# Fitting a minibinder to the strand edge of eIF4E

The binder covers a strand edge and the neighbouring loops and helices of the eIF-4F 25 kDa subunit, or eIF4E, the mRNA cap-binding protein, here from a bilaterian animal.

Target sequence: MRENEPLSANILALPLYNHIEPASKLKVGCDYSMFKSGIKPMWEDEHNCRGGRWLINLNKQQRSIELDGFWMEVLMLLIGEAFEEHSDEVCGAVVNVRSKGDKIGVWTADAKKSDSIMKIGQTLKERLNIPRLTNIGFQAHTDTMVKSGSTAKNRYTV

Starting minibinder, 81 residues: MSEDIYKVKIDKKKGYKKLPGFPLYIDEEDLDDYPDDFNVSLKILENGFALYKVVPVKDYDETAKSLKKKGIKFSIHDFNQ

The two are predicted to dock like this:
Amino acid sequence: MRENEPLSANILALPLYNHIEPASKLKVGCDYSMFKSGIKPMWEDEHNCRGGRWLINLNKQQRSIELDGFWMEVLMLLIGEAFEEHSDEVCGAVVNVRSKGDKIGVWTADAKKSDSIMKIGQTLKERLNIPRLTNIGFQAHTDTMVKSGSTAKNRYTV
Amino acid sequence: MSEDIYKVKIDKKKGYKKLPGFPLYIDEEDLDDYPDDFNVSLKILENGFALYKVVPVKDYDETAKSLKKKGIKFSIHDFNQ
């Protein structure tokens, strides 16, 4: 319980979050993104272009139940640098509100840094209380760009 | 310059899979959810982060009015330039 007070102080550094709509109330097709200063929220940015994202898919029922909690936890992990020595690999996060299911992506800088990627994904799964039998996958941005009749492939799964 | 930076036509056949200047390209499964255009409102946050809200161009005026009413400072960010 008392371990969460530093995260509460970090939330106070997010005045925009306290005064804007929750992600679950965005119109379909809208996003929120939060990225470290100096990193543009685009895969083309020099900090992102060799990286990828952990992708958390939500179904429509989860929008009213879990989306806002998941997004808040991801933001707190990002601001609180909860990935320890791997926190430098984290670039930002994106929440997409979509009619076929919402998505949260946590972006990391270098898709070849398997140890950092795995630790970040494990931490996400634990902190969001994602069930052990529910896998989440990491997709390199370059694989997501490949369009030859295939969907993006998971390079890592936790 | 600012009011025209988000008037990029999105060709459903060419551009909806990959939308330049946004966090990642638009997933093929979600193409029908996207309006023709997108806007980005940038708010600079303390402690080294920036929060972005991405909305359709047609919703920019309402979004900006809502943010101004709440006292939230923002700027327009052109991701296509």

Binder A50, Y52 and V54 pair their backbones with target F35, S33 and D31, joining the binder's second strand to the target's sheet. Nearby, acidic residues on the binder's second helix meet target R98 and K103.

Every structure and binding outcome here comes from computation, not measurement. Each variant is made from, and compared with, the best design so far, called the incumbent.

## 1. F49→Y

Let's talk about F49→Y, on the binder's second strand, where phenylalanine rests against target M34, F35, K36, L78 and I79. It leaves predicted binding about the same, so the starting design stays.

Tyrosine keeps those contacts and adds a hydrogen bond to the backbone of target L78. That bond may only repay the cost of taking a hydroxyl out of water.

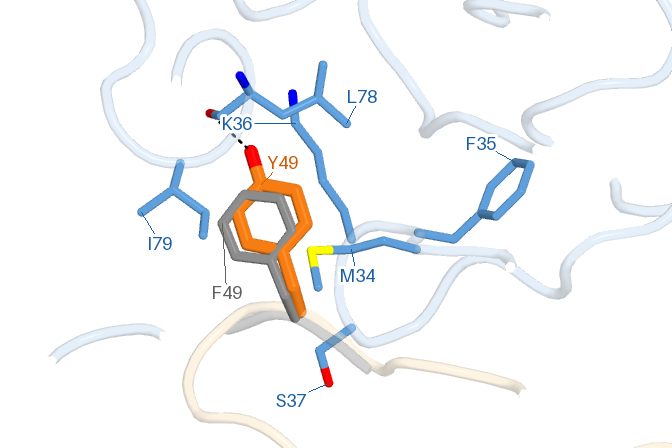
F49→Y near target M34, L78 and I79, with the old side chain gray, the new one orange and target residues blue. In every panel, a dashed line is a polar contact in that particular model; some don't hold up in repeat predictions, and the text doesn't count them.

## 2. E46→L and V54→T

E46, on the binder's first strand, only grazes target A13, while V54 on the second lies against target D31. The effect of the pair on predicted binding is positive, and this variant becomes the incumbent.

L46 now meets target M34. T54 keeps the strand pairing and trades packing for another hydrogen bond to the D31 backbone. Covering the greasy methionine and reinforcing the pairing could each help, but their contributions are not separated.

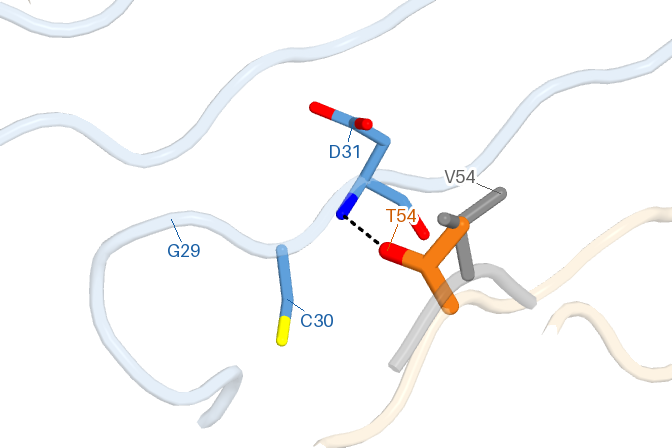
V54→T beside target G29, C30 and D31.

## 3. L51→R and I72→V

Binder L51, midway along the second strand, sits against target Y32 and M34, and loop residue I72 touches target H19. The doubly changed form is predicted to grip the target far less tightly and is dropped.

The binder cannot be placed with confidence, so there are no new contacts to read. A charge in a hydrophobic patch is a reasonable suspect, though this pair alone cannot assign blame.

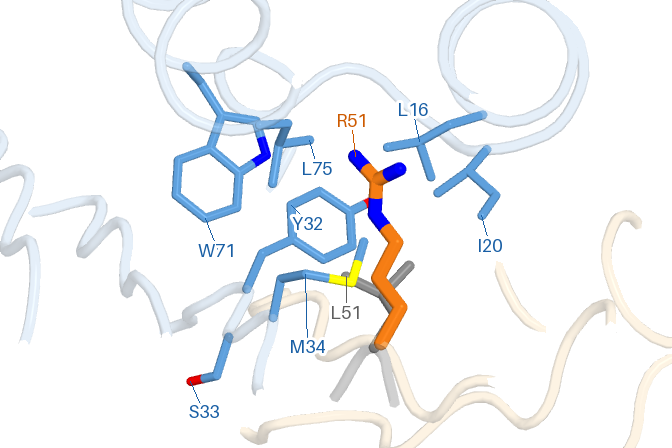
L51→R laid onto the earlier design's pose, among target residues including Y32, M34 and W71.

## 4. L51→R

This time only the leucine facing target Y32 and M34 changes. With L51→R, the binder is expected to bind far less avidly, and the incumbent stands.

The binder adopts a different pose, in which R51 has no lasting target contact. This change is therefore enough for a large loss, probably because a long, charged side chain suits the nonpolar site poorly.

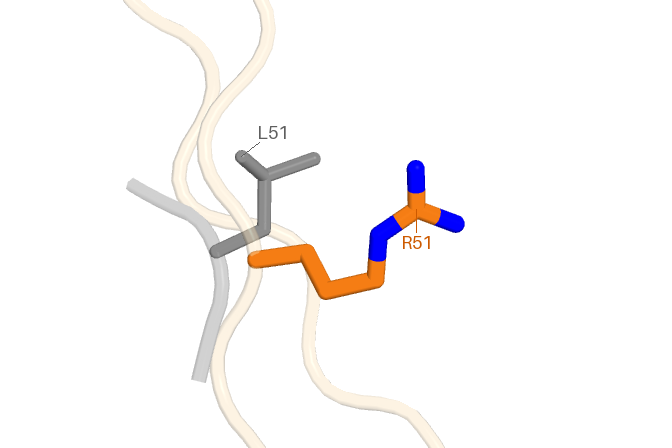
L51→R with the old binder laid onto the new pose and no target residue close enough to draw.

## 5. Y52→D and F79→V

Binder Y52, on the second strand, covers target S33 and P41, while loop residue F79 leans on target P41 and M42. Carrying Y52→D and F79→V, the binder is predicted to bind far less readily, and neither change is kept.

D52 retains only the backbone pairing, V79 makes no steady contact, and the pose shifts. Removing both rings from around target P41 is the likely cause, with each one's share unknown.

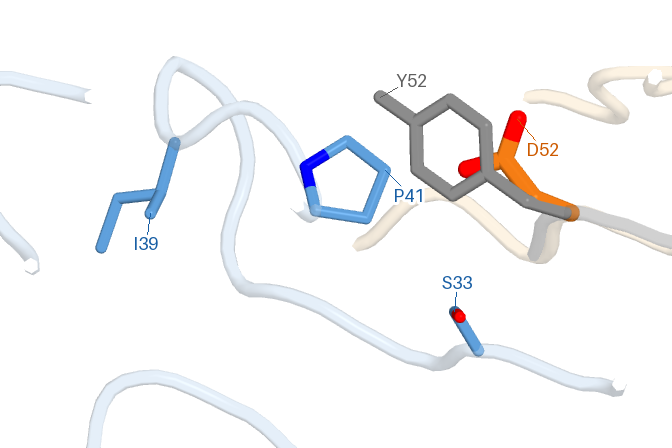
Y52→D beside target S33, I39 and P41.

## 6. F49→D and T54→V

Binder F49 occupies the patch around target M34, L78 and I79, and T54 hydrogen-bonds to the backbone of target D31. Here the two changes lower predicted binding, so the incumbent is unchanged.

In a shifted pose, D49 merely brushes M34 and I79, while V54 packs against D31 again. A small, charged aspartate seems a poor substitute for a hydrophobic ring, but losing the threonine may also matter.

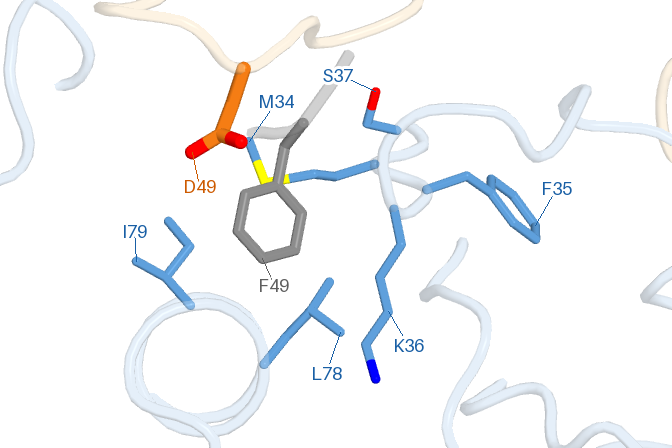
F49→D among target residues including M34, F35, L78 and I79.

## 7. L24→G and K53→I

Consider L24→G, at a binder loop residue touching target M42, together with K53→I, at a second-strand lysine that forms a salt bridge with target E21 and lies against L26 and Y32. The pair helps predicted binding, and both enter the incumbent.

I53 keeps only the Y32 contact, and G24 just grazes target P41. Branched isoleucine may steady the strand, or glycine may let the loop settle. The contacts do not say which change matters.

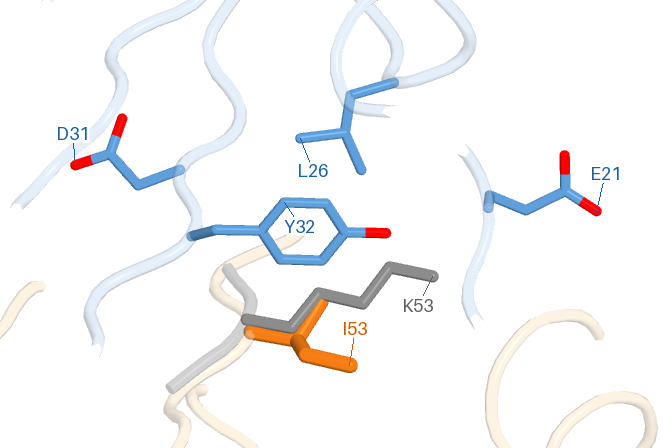
K53→I beside target E21, L26, D31 and Y32.

## 8. Y6→F

Y6, in the binder's first helix, has no consistent contact with the target. The effect of Y6→F on computed binding is about neutral, and the incumbent keeps tyrosine.

F6 finds no partner either, so the missing hydroxyl probably matters little to the interface.

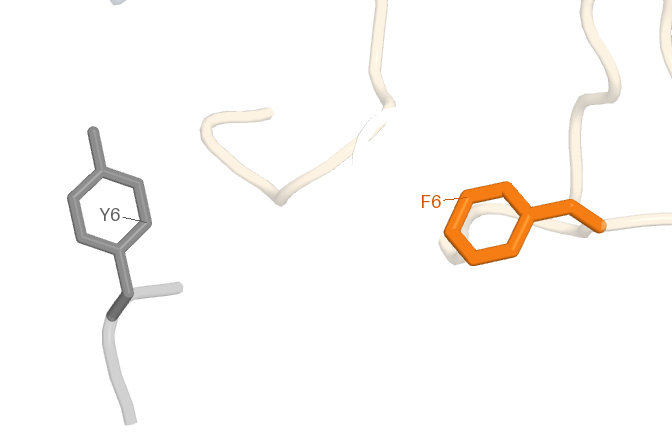
Y6→F with the old binder laid onto the new pose and no target residue within drawing range.

## 9. A50→V and F79→I

Binder A50 pairs its backbone with target F35, and F79 touches target P41 and M42. The form with both changes is predicted to grip about as tightly, and it is not carried forward.

V50 preserves the pairing, while I79 loses steady contact with the target. The ring at 79 thus looks dispensable in this setting, although valine or new contacts elsewhere could be compensating.

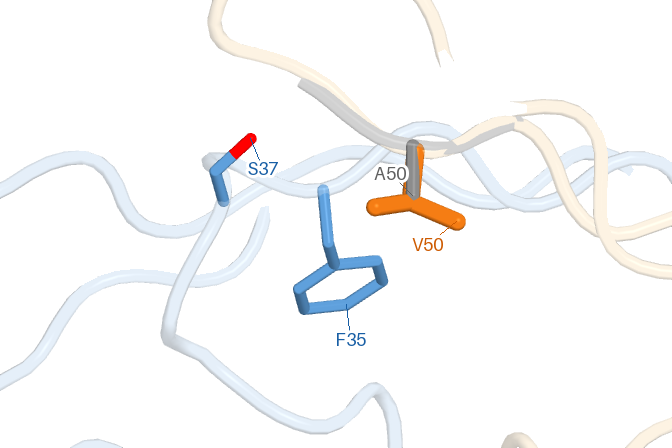
A50→V beside target F35 and S37.

## 10. F22→Y

F22, in a binder loop, rests against target D31. With F22→Y, the binder may well bind more avidly, according to the prediction, and this variant becomes the incumbent.

Y22 keeps the packing and adds hydrogen bonds to target D31 and R98. Elsewhere, binder I10 reaches target M145. Unlike the tyrosine tried at 49, this one bonds to charged residues, which plausibly makes its hydroxyl worthwhile.

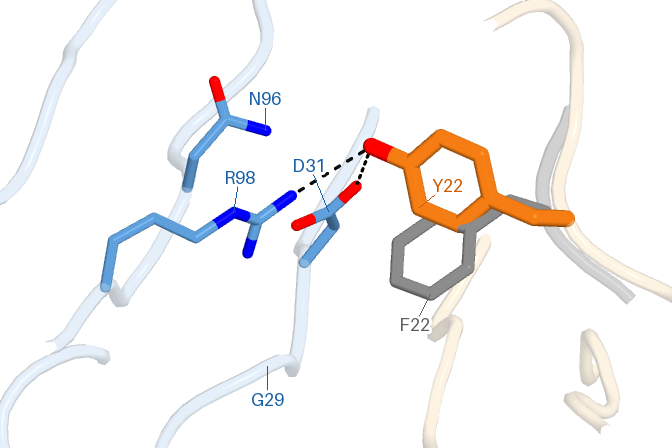
F22→Y beside target G29, D31, N96 and R98.

## 11. Y22→E

Binder Y22 links target D31 and R98. Given glutamate there, the binder is predicted to bind less readily, so tyrosine stays.

The pose shifts, and E22 lies against target W43 and W107, bonding to the W43 backbone but sitting near the like charge of E44. Glutamate probably fails at the original site because it lacks the ring and would repel D31.

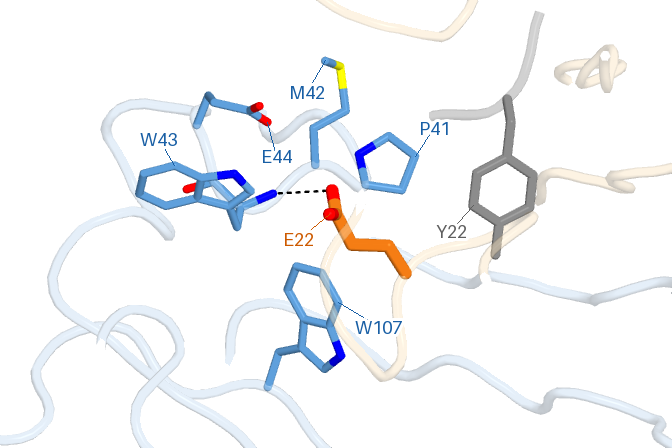
Y22→E with the old binder laid onto the new pose, near target W43, E44 and W107.

## 12. Y22→F and A50→V

Binder Y22 hydrogen-bonds to target D31 and R98, and A50 pairs with target F35. Here the two changes lower predicted binding, and both are set aside.

F22 still touches D31 but loses the hydrogen bonds, whereas V50 keeps its pairing. Since variant 10 isolates the benefit of that hydroxyl, its removal is the likelier cause.

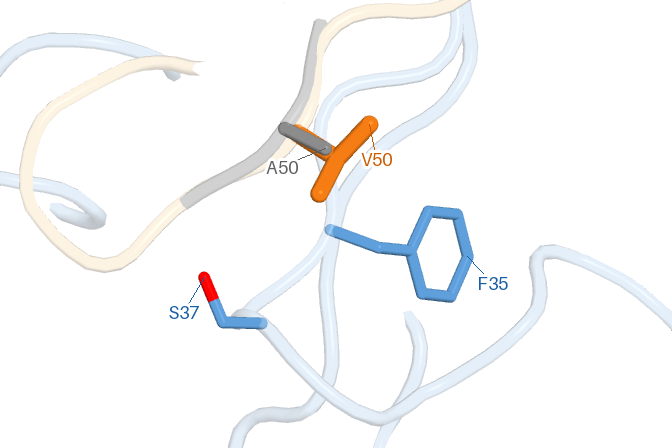
A50→V next to target F35 and S37.

## 13. L46→D

Let's turn to L46→D, on the binder's first strand, where leucine covers target M34. It hurts predicted binding, and the incumbent keeps leucine.

D46 leaves M34 and hydrogen-bonds to target S37 as the pose shifts. Like the starting glutamate, it fails to cover the methionine, suggesting that nonpolar packing is worth more here than a polar bond.

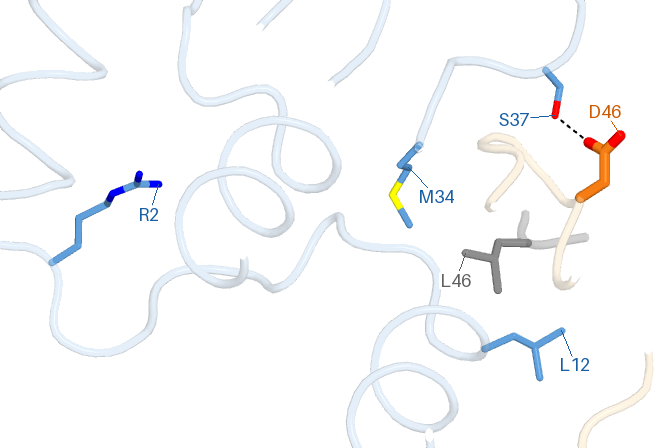
L46→D beside target R2, L12, M34 and S37.

## 14. L51→R

Binder L51 still touches target Y32 and M34, in an incumbent that has since gained Y22, G24 and I53. Its L51→R form is predicted to grip less tightly and is dropped, though the loss is less severe than before.

R51 now lies against target I20 and M34 in a shifted pose, without Y32. The intervening changes may help the binder tolerate a charge that still fits badly.

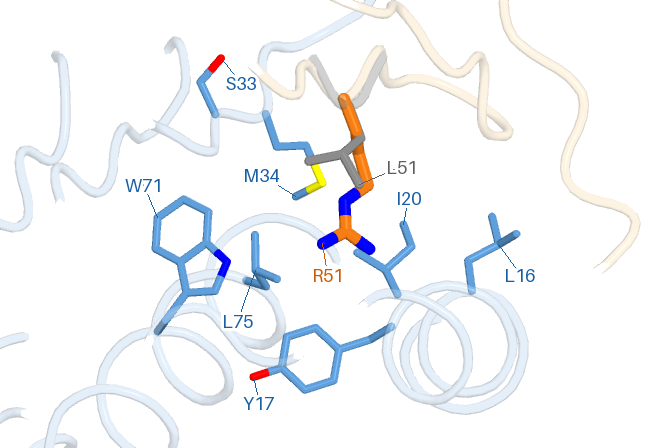
L51→R among target residues including L16, I20, M34 and W71.

## 15. M1→R

M1, at the binder's amino terminus, makes only glancing contact with target R50. With M1→R, the binder is expected to bind less avidly, so methionine stays.

R1 has no stable partner, yet the pose shifts and binder Y16 loses target W43 and K147. Repulsion from target R50 is conceivable, but the local contacts do not explain this result.

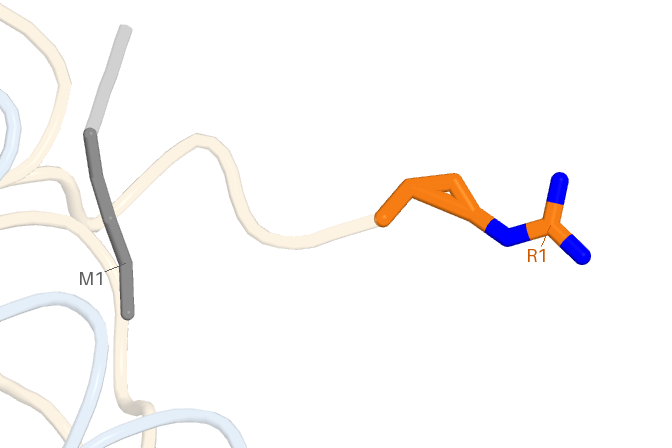
M1→R with the old binder laid onto the new pose and no target residue near enough to show.

## 16. D33→Y

D33, on the binder's second helix, touches target V28 and hydrogen-bonds to both the side chain and backbone of target S99. Bearing D33→Y, the binder is predicted to bind far less readily, and the change is not kept.

In the shifted pose, Y33 meets target W43, R53, W107, H141 and T144. The bulky ring probably cannot reproduce aspartate's fit at S99, and new contacts need not make up for a disturbed interface.

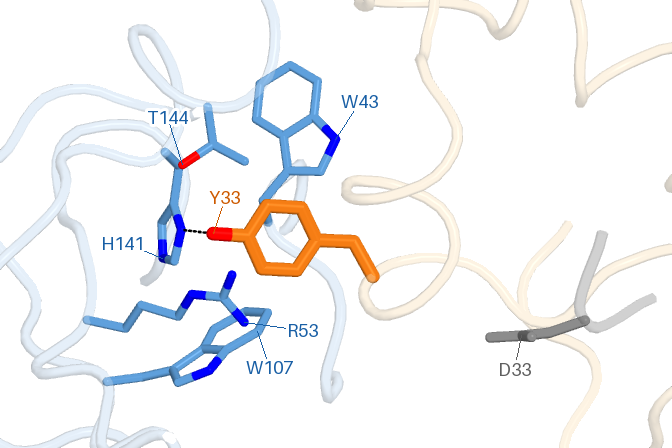
D33→Y with the old binder laid onto the new pose, near target W43, R53, W107, H141 and T144.

## What this target wants from a binder

The best design is variant 10, carrying F22→Y, L24→G, E46→L, K53→I and V54→T. Its interface is modelled with confidence, and its predicted binding is far better than the start's.

Final sequence: MSEDIYKVKIDKKKGYKKLPGYPGYIDEEDLDDYPDDFNVSLKILLNGFALYITVPVKDYDETAKSLKKKGIKFSIHDFNQ

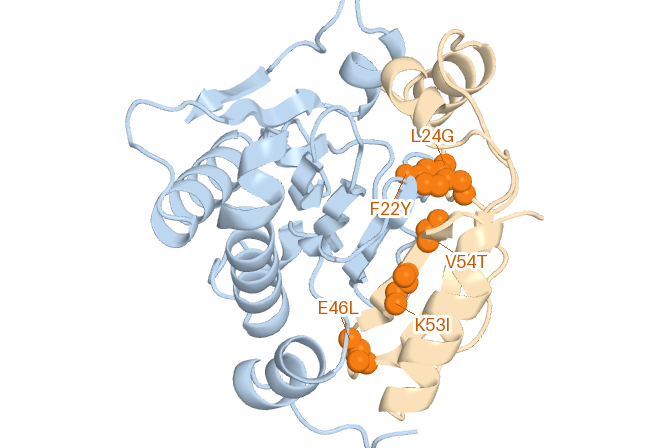
The final complex, with the target pale blue, the binder pale orange and side chains that differ from the start as orange spheres.

The predictions favor a binder strand paired along target D31 to S37, with hydrophobic L46, F49 and L51 gathered around target M34. Tyrosine also serves at 49. An aromatic at binder 52, facing target P41, looks worth keeping, although it is changed only alongside the apparently more tolerant position 79. Binder G24, I53 and T54 are likewise supported only as members of pairs.

On the polar side, the predictions favor binder Y22 bridging target D31 and R98, and a small hydrogen-bonding residue, D33, at target S99. They argue against acids at binder 22 and 46, and probably at 49 and 52, against arginine at 1 or 51, and against a bulky ring at 33.